# Refining a nanobody against an AraC family regulator

A helix-borne lysine sits in the middle of this binding site, with hydrophobic side chains nearby and arginines on the surrounding loops. It belongs to the target, an AraC family transcriptional regulator from Bacteroidota, possibly one domain of the full protein.

Target sequence: MKFKQLLETNFRHQHTVAEYANLLNISSKTLVNHTNDAVLRTPLAIINDRIILEAKRLLLHSSLNVNEIGFQLGFDDASYFVKFFKKQVKRSPTEFRKLVS

Starting nanobody: QVQLQESGGGSVQPGGSLTLSCAASGYTLLLGVTGWFRQAPGKENEGVAAIDDLGDDTTYADSVKGRFTISRDNAKDTVYLRMNSLKPEDTAIYYCASGQGIDIDSRRYAYWGQGTQVTVSS

The two are predicted to dock like this:
């Protein structure tokens, strides 16, 4: 899927549905319909899942601190990254790392 | 590279119990949702139960509610399906799978195990 390919190369810097719709030269509504028809998920959910997957991998397999992880994933402020992660995972990045170590 | 492996299948009398286990290699089940699915001969794949990455949320098919319990042991990186009050209609190959989003729709699961047979008969 072309959306998934663009996501894999861009997810660290492009976090919004509109950015991916622009890259695909389609409307955001068309992208929403496409992903819903294909996998029953919104493009935003798919984007957030990819960012969280990478955040978890970095927490599990690297020594990067939470600030460094947030910046690598395109968050301007580590506190926004912590809030985003906690909303998606229900644990802070620090809590997640401790639970799995 | 990613491999999921089920274990704990076997034959049991109606009313009996079995516990299935799912473990991963080249992957950790903490990266996503783990689900159990089953396929009886000549039937379509059916979602059974799912548990999120840390065990906070679970989902069950109506046909197994109250009889089956999904759980996880994060220290062992293992997910379990405890099956009580087994019936002949529970006979199937059971698969564990890993994906995103807490539900029992097979389209949300990217990694699948090879399956383990559960047979419930007199």

Every structure and outcome here is computed, with no laboratory measurement behind it. Residues are numbered sequentially along each chain, not by an antibody scheme. Changes are always in the binder, and each design builds on the running best, initially the starting nanobody.

## 1. L30R and L54F

The binder's Leu30, in CDR1, rests on target Val100 and makes a backbone hydrogen bond to target Lys56. Leu54, in CDR2, lies against target Arg91 and Phe96.

Computationally, the binder carrying L30R and L54F binds less favorably than the running best. No reliable pose emerges to explain why, and the pair is dropped.

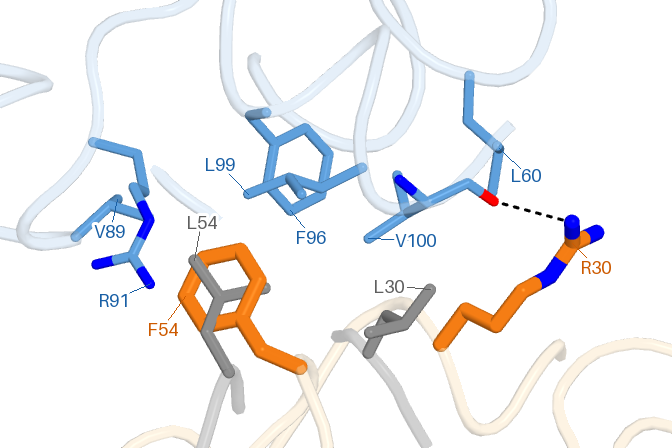
L54F and L30R near target Leu60, Arg91, Phe96 and Val100, with old side chains gray, new ones orange and target residues blue. Each close-up shows one of several predicted models, with close polar atoms joined by dashes; the text goes by what most predictions agree on, which may be fewer bonds.

## 2. L30V, L31Y and R107L

Alongside Leu30, the binder's Leu31 nestles against target Leu53, Lys56 and Arg57. In CDR3, Arg107 touches target Leu40.

With these three changes, the predicted hold loosens greatly, and they are discarded. The binder's placement is uncertain, though tyrosine may be too bulky for the space Leu31 fills.

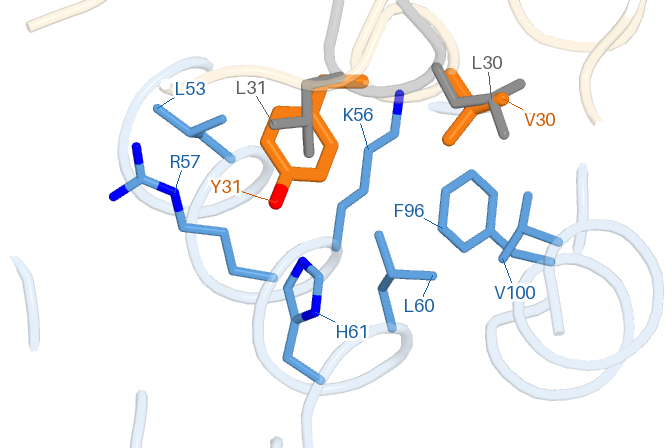
L31Y and L30V near target Leu53, Lys56, Arg57 and Val100.

## 3. L30R, D53E and L54F

The first pair returns with a change to CDR2's Asp53, which forms a salt bridge with target Lys56.

The trio probably improves binding, by the prediction, and becomes the running best. Arg30 hydrogen-bonds to the backbone of target Val100, while Phe54 spreads across target Val89, Arg91, Phe96, Leu99 and Val100. Glu53 keeps the bridge and also reaches target Phe96.

Only D53E separates this design from the first, so it makes the difference in this background. Glutamate's extra methylene may preserve the bridge while letting the larger residues settle.

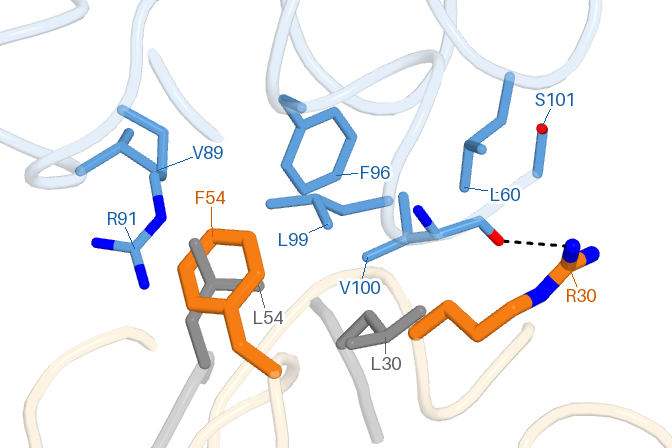
L54F and L30R near target Val89, Arg91, Phe96, Leu99 and Val100.

## 4. R107L and A110D

Both changes lie in CDR3, where Arg107 touches target Leu40 and Ala110 has no lasting contact.

Computationally, this binder compares favorably with the running best and replaces it. Leu107 lies against target Leu40 and Arg41, with a backbone hydrogen bond to the latter. Asp110 forms a salt bridge with that arginine, despite approaching the like-charged target Asp49, which now pairs with binder Arg108. Making CDR3 less positive plausibly suits this arginine-bearing loop, but neither change can take sole credit.

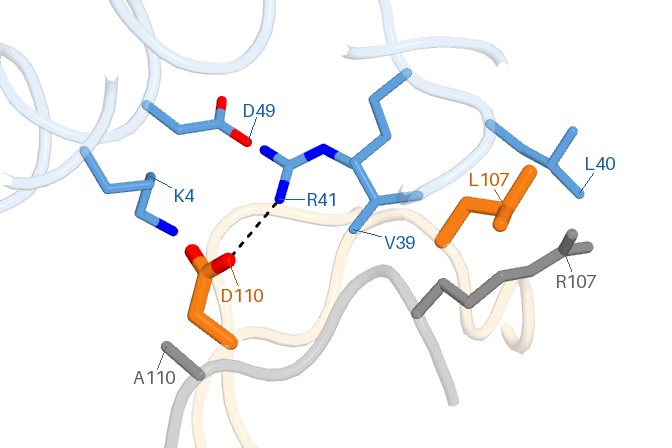
R107L and A110D near target Leu40, Arg41 and Asp49.

## 5. F54Y and L107V

The binder's Phe54 covers the hydrophobic patch around target Phe96, and Leu107 leans on target Leu40 and Arg41.

With both changes present, the modelled grip loosens, so neither is kept. Tyr54 trades packing against target Val89 for a hydrogen bond to its backbone. Val107 only grazes the target and loses its backbone hydrogen bond. Either shift could be the cost.

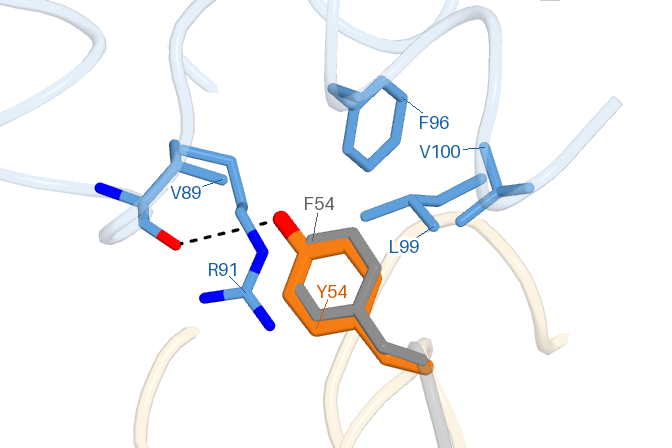
F54Y near target Val89, Arg91 and Phe96.

## 6. F54W and Y111F

Phe54 changes again, together with CDR3's Tyr111, which rests on target Leu53.

The pair is predicted to impair binding severely and is dropped. Trp54 no longer reaches target Val100, and Phe111 has no consistent contact. The larger indole may fit the patch poorly, though it is not tested alone.

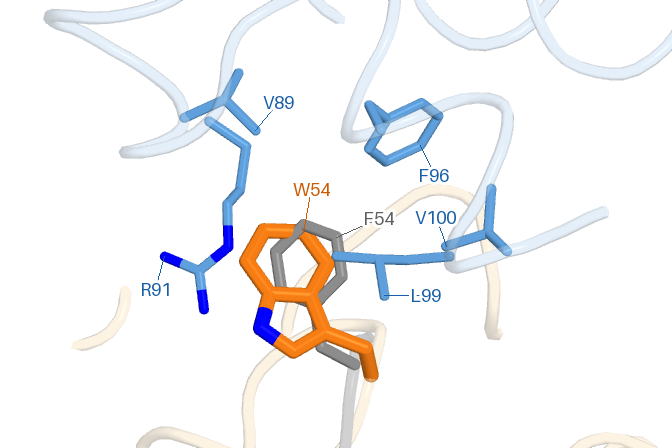
F54W near target Val89, Phe96, Leu99 and Val100.

## 7. G32R, Q100E and L107S

CDR1's Gly32 only brushes target Lys56. CDR3's Gln100 hydrogen-bonds to that lysine and touches target Asp49, while Leu107 sits on the target's Arg41 loop.

Computationally, this binder fares far worse than the running best, which stays. Arg32 reaches target Leu53 as binder Leu31 loses it. Glu100 bridges to the lysine but puts a negative charge beside target Asp49. Ser107 makes only faint contact, and binder Asp110 loses its bridge. One new ion pair apparently cannot offset these disturbances.

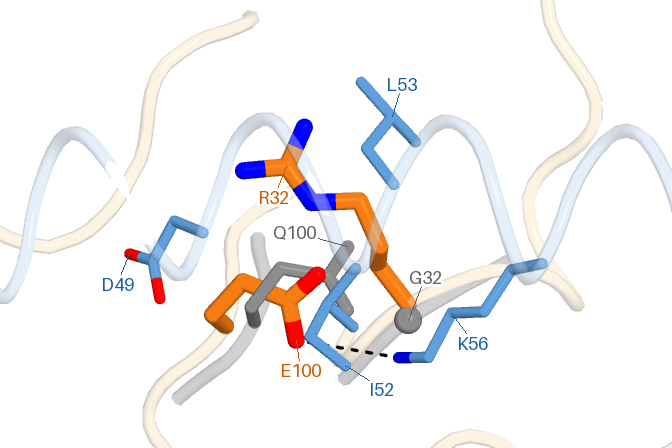
Q100E and G32R near target Asp49, Leu53 and Lys56.

## 8. Y27R and Y111L

CDR1's Tyr27 skims target Leu53 and Arg57, and binder Tyr111 rests on the same leucine.

With both replaced, the expected hold weakens sharply, and the tyrosines stay. No dependable pose is found. The rings might support the binder's own loops, a role target contacts would not reveal.

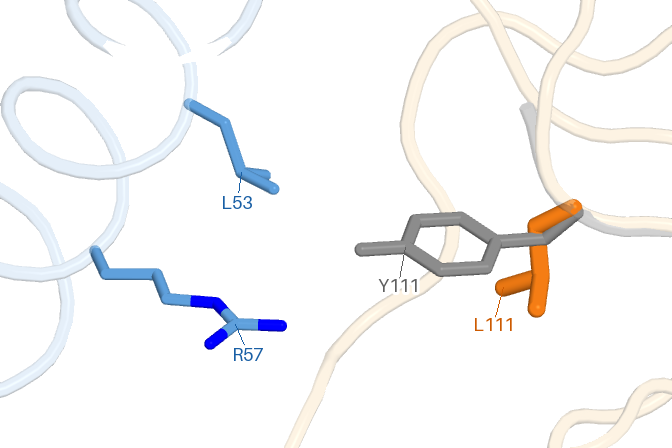
Y111L overlaid on the earlier pose, near target Leu53 and Arg57.

## 9. R30K and G32D

The binder's Arg30 lies against target Leu60 and Val100, hydrogen-bonding to the valine's backbone. Gly32 sits at the edge of target Lys56.

These changes probably impair binding greatly, according to the prediction, and are set aside. The pose is unresolved. Lysine may not reproduce arginine's hydrogen bond, or position 32 may need glycine's compactness.

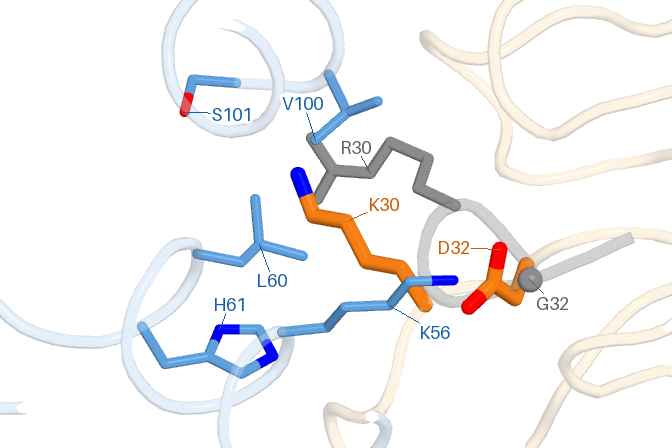
R30K and G32D overlaid on the earlier pose, near target Lys56, Leu60 and Val100.

## 10. E53V, D110E and Y111L

The binder's Glu53 and Asp110 form salt bridges with target Lys56 and Arg41 respectively, and Tyr111 touches target Leu53.

Computationally, the triple variant binds much less favorably and is dropped, with no trustworthy pose. Valine cannot pair with lysine, but Y111L also appears in design 8, so the cause remains open.

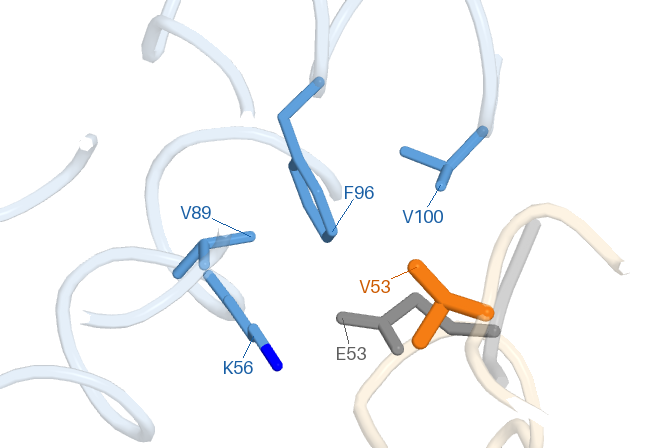
E53V near target Lys56, Phe96 and Val100.

## 11. R108S and Y111F

In CDR3, Arg108 pairs with target Asp49, and Tyr111 meets target Leu53.

With these changes, the predicted grip holds about steady, leaving the running best in place. Ser108 takes over the backbone hydrogen bond to target Arg41 from binder Leu107, and Asp110 loses its bridge. Phe111 keeps the leucine contact. CDR3 seems able to rearrange its contacts, and the tolerance of Y111F here casts suspicion on tryptophan in design 6.

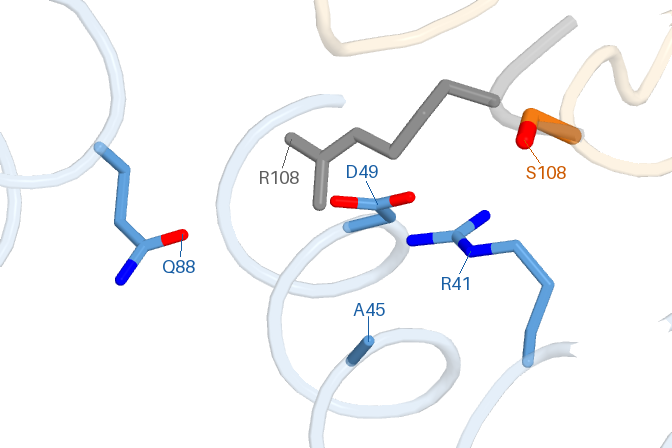
R108S near target Arg41 and Asp49.

## 12. D52N and L107S

CDR2's Asp52 has no persistent target contact. Binder Leu107 touches target Leu40 and Arg41, hydrogen-bonding to the arginine through its backbone.

The pair is predicted to improve binding and becomes the running best. Asn52 still makes no steady contact, while Ser107 keeps its hold on the arginine but leaves the leucine. The contacts do not explain the gain. They do suggest that position 107 needs no large side chain, and that serine alone does not account for design 7.

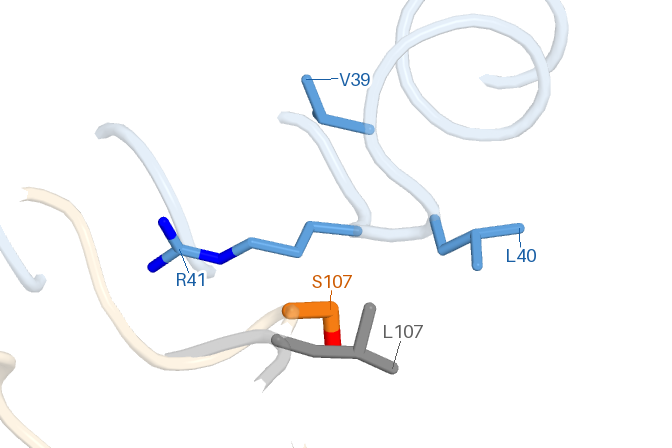
L107S near target Val39, Leu40 and Arg41.

## 13. L31D and Q100L

The binder's Leu31 fits against target Leu53, Lys56 and Arg57, with a backbone hydrogen bond to the lysine. Binder Gln100 hydrogen-bonds to it too, and touches target Asp49.

Computationally, this binder falls far below the running best and is discarded. No pose is convincing, but the changes plausibly put charge where nonpolar packing is needed and remove a useful polar group.

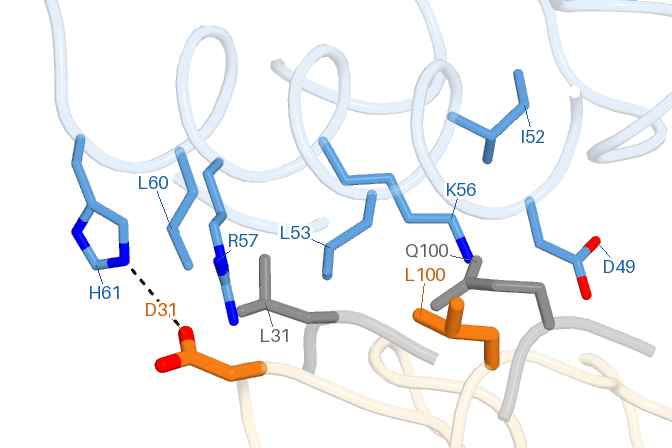
L31D and Q100L near target Asp49, Leu53, Lys56 and Arg57.

## 14. T28V and E53R

CDR1's Thr28 lightly touches target Leu60 and His61. Binder Glu53 bridges to target Lys56 and contacts target Phe96 and Val100.

With both changes, the modelled hold loosens drastically, and neither is kept. Without a reliable pose, the likeliest explanation is that arginine turns attraction to the lysine into repulsion.

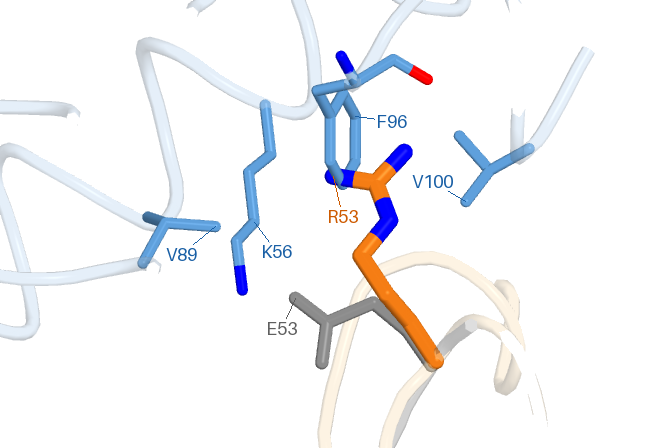
E53R overlaid on the earlier pose, near target Lys56, Phe96 and Val100.

## 15. R30Y and Y111R

The binder's Arg30 spans target Leu60 and Val100, while Tyr111 now only grazes target Leu53.

The pair is expected to impair binding heavily and is dropped. Placement is uncertain. A rigid ring may not match Arg30's flexible reach, and Arg111 adds charge near an already basic surface.

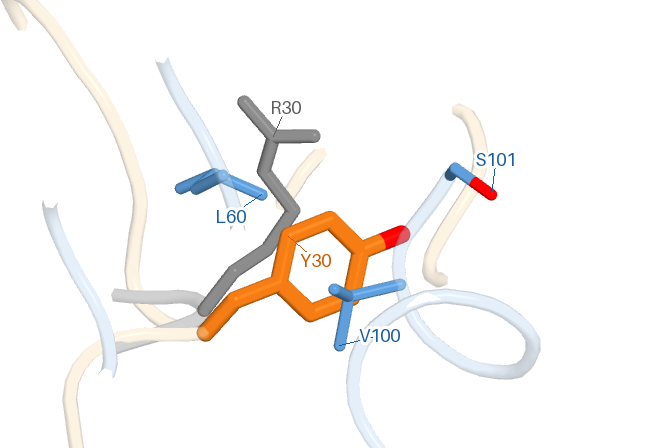
R30Y near target Leu60, Val100 and Ser101.

## 16. D56L and Y111E

CDR2's Asp56 forms a salt bridge with target Arg91, and binder Tyr111 skims target Leu53.

Computationally, this binder compares very unfavorably with the running best, which stands. Leu56 hardly meets the arginine, and Glu111 finds no stable partner. The lost bridge probably contributes, although losing the ring may matter too.

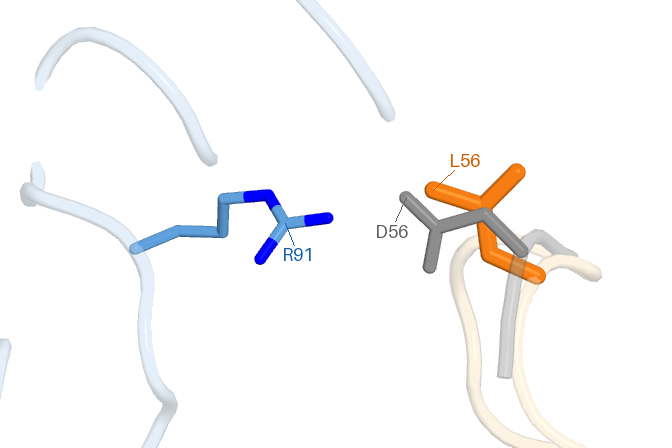
D56L near target Arg91.

## 17. R30F and Q100E

The binder's Arg30 hydrogen-bonds to the backbone of target Val100. Binder Gln100 sits between target Asp49 and Lys56.

With these changes, the predicted grip slackens greatly, and they are dropped. No firm pose emerges. Phenylalanine's side chain cannot donate the hydrogen bond, and glutamate may again be repelled by the aspartate.

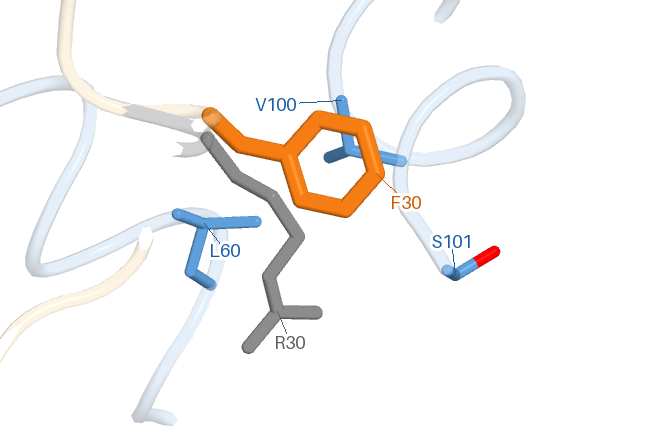
R30F near target Leu60, Val100 and Ser101.

## What this target wants

The best overall is design 12, carrying L30R, D52N, D53E, L54F, R107S and A110D. Its predicted binding is far better than the starting nanobody's, with moderate confidence in the modelled interface.

Final sequence: QVQLQESGGGSVQPGGSLTLSCAASGYTLRLGVTGWFRQAPGKENEGVAAINEFGDDTTYADSVKGRFTISRDNAKDTVYLRMNSLKPEDTAIYYCASGQGIDIDSSRYDYWGQGTQVTVSS

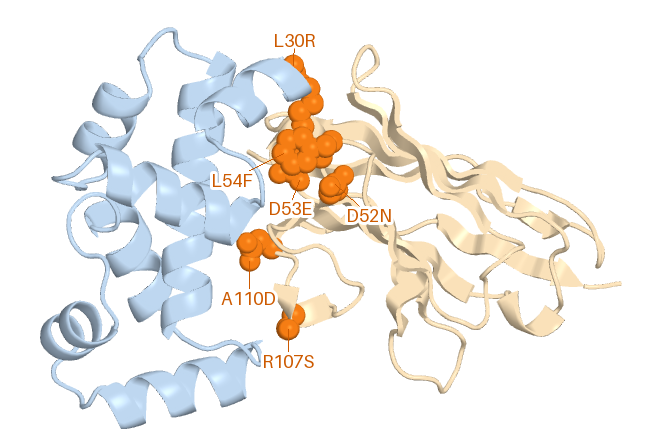
The final complex, with the target pale blue, the binder pale orange and side chains that differ from the start as orange spheres.

The predictions favor surrounding target Lys56 with a glutamate at binder position 53, a neutral glutamine at 100 and the backbone of a leucine at 31. They favor phenylalanine at binder position 54 for the patch around target Phe96 and, alongside Glu53, arginine at 30 to reach the backbone of target Val100.

At the edges, binder aspartates at 56 and 110 meet target Arg91 and Arg41, though the latter bridge looks replaceable. Serine suffices at binder position 107, where the backbone supplies the hydrogen bond, and the accompanying Asn52 has no clear role.

The predictions discourage removing the acids at binder positions 53 and 56, adding charge at 31, 32 or 100, enlarging Phe54, and losing the aromatic ring at 111. Because every design combines changes, these cautions are inferences about the individual positions.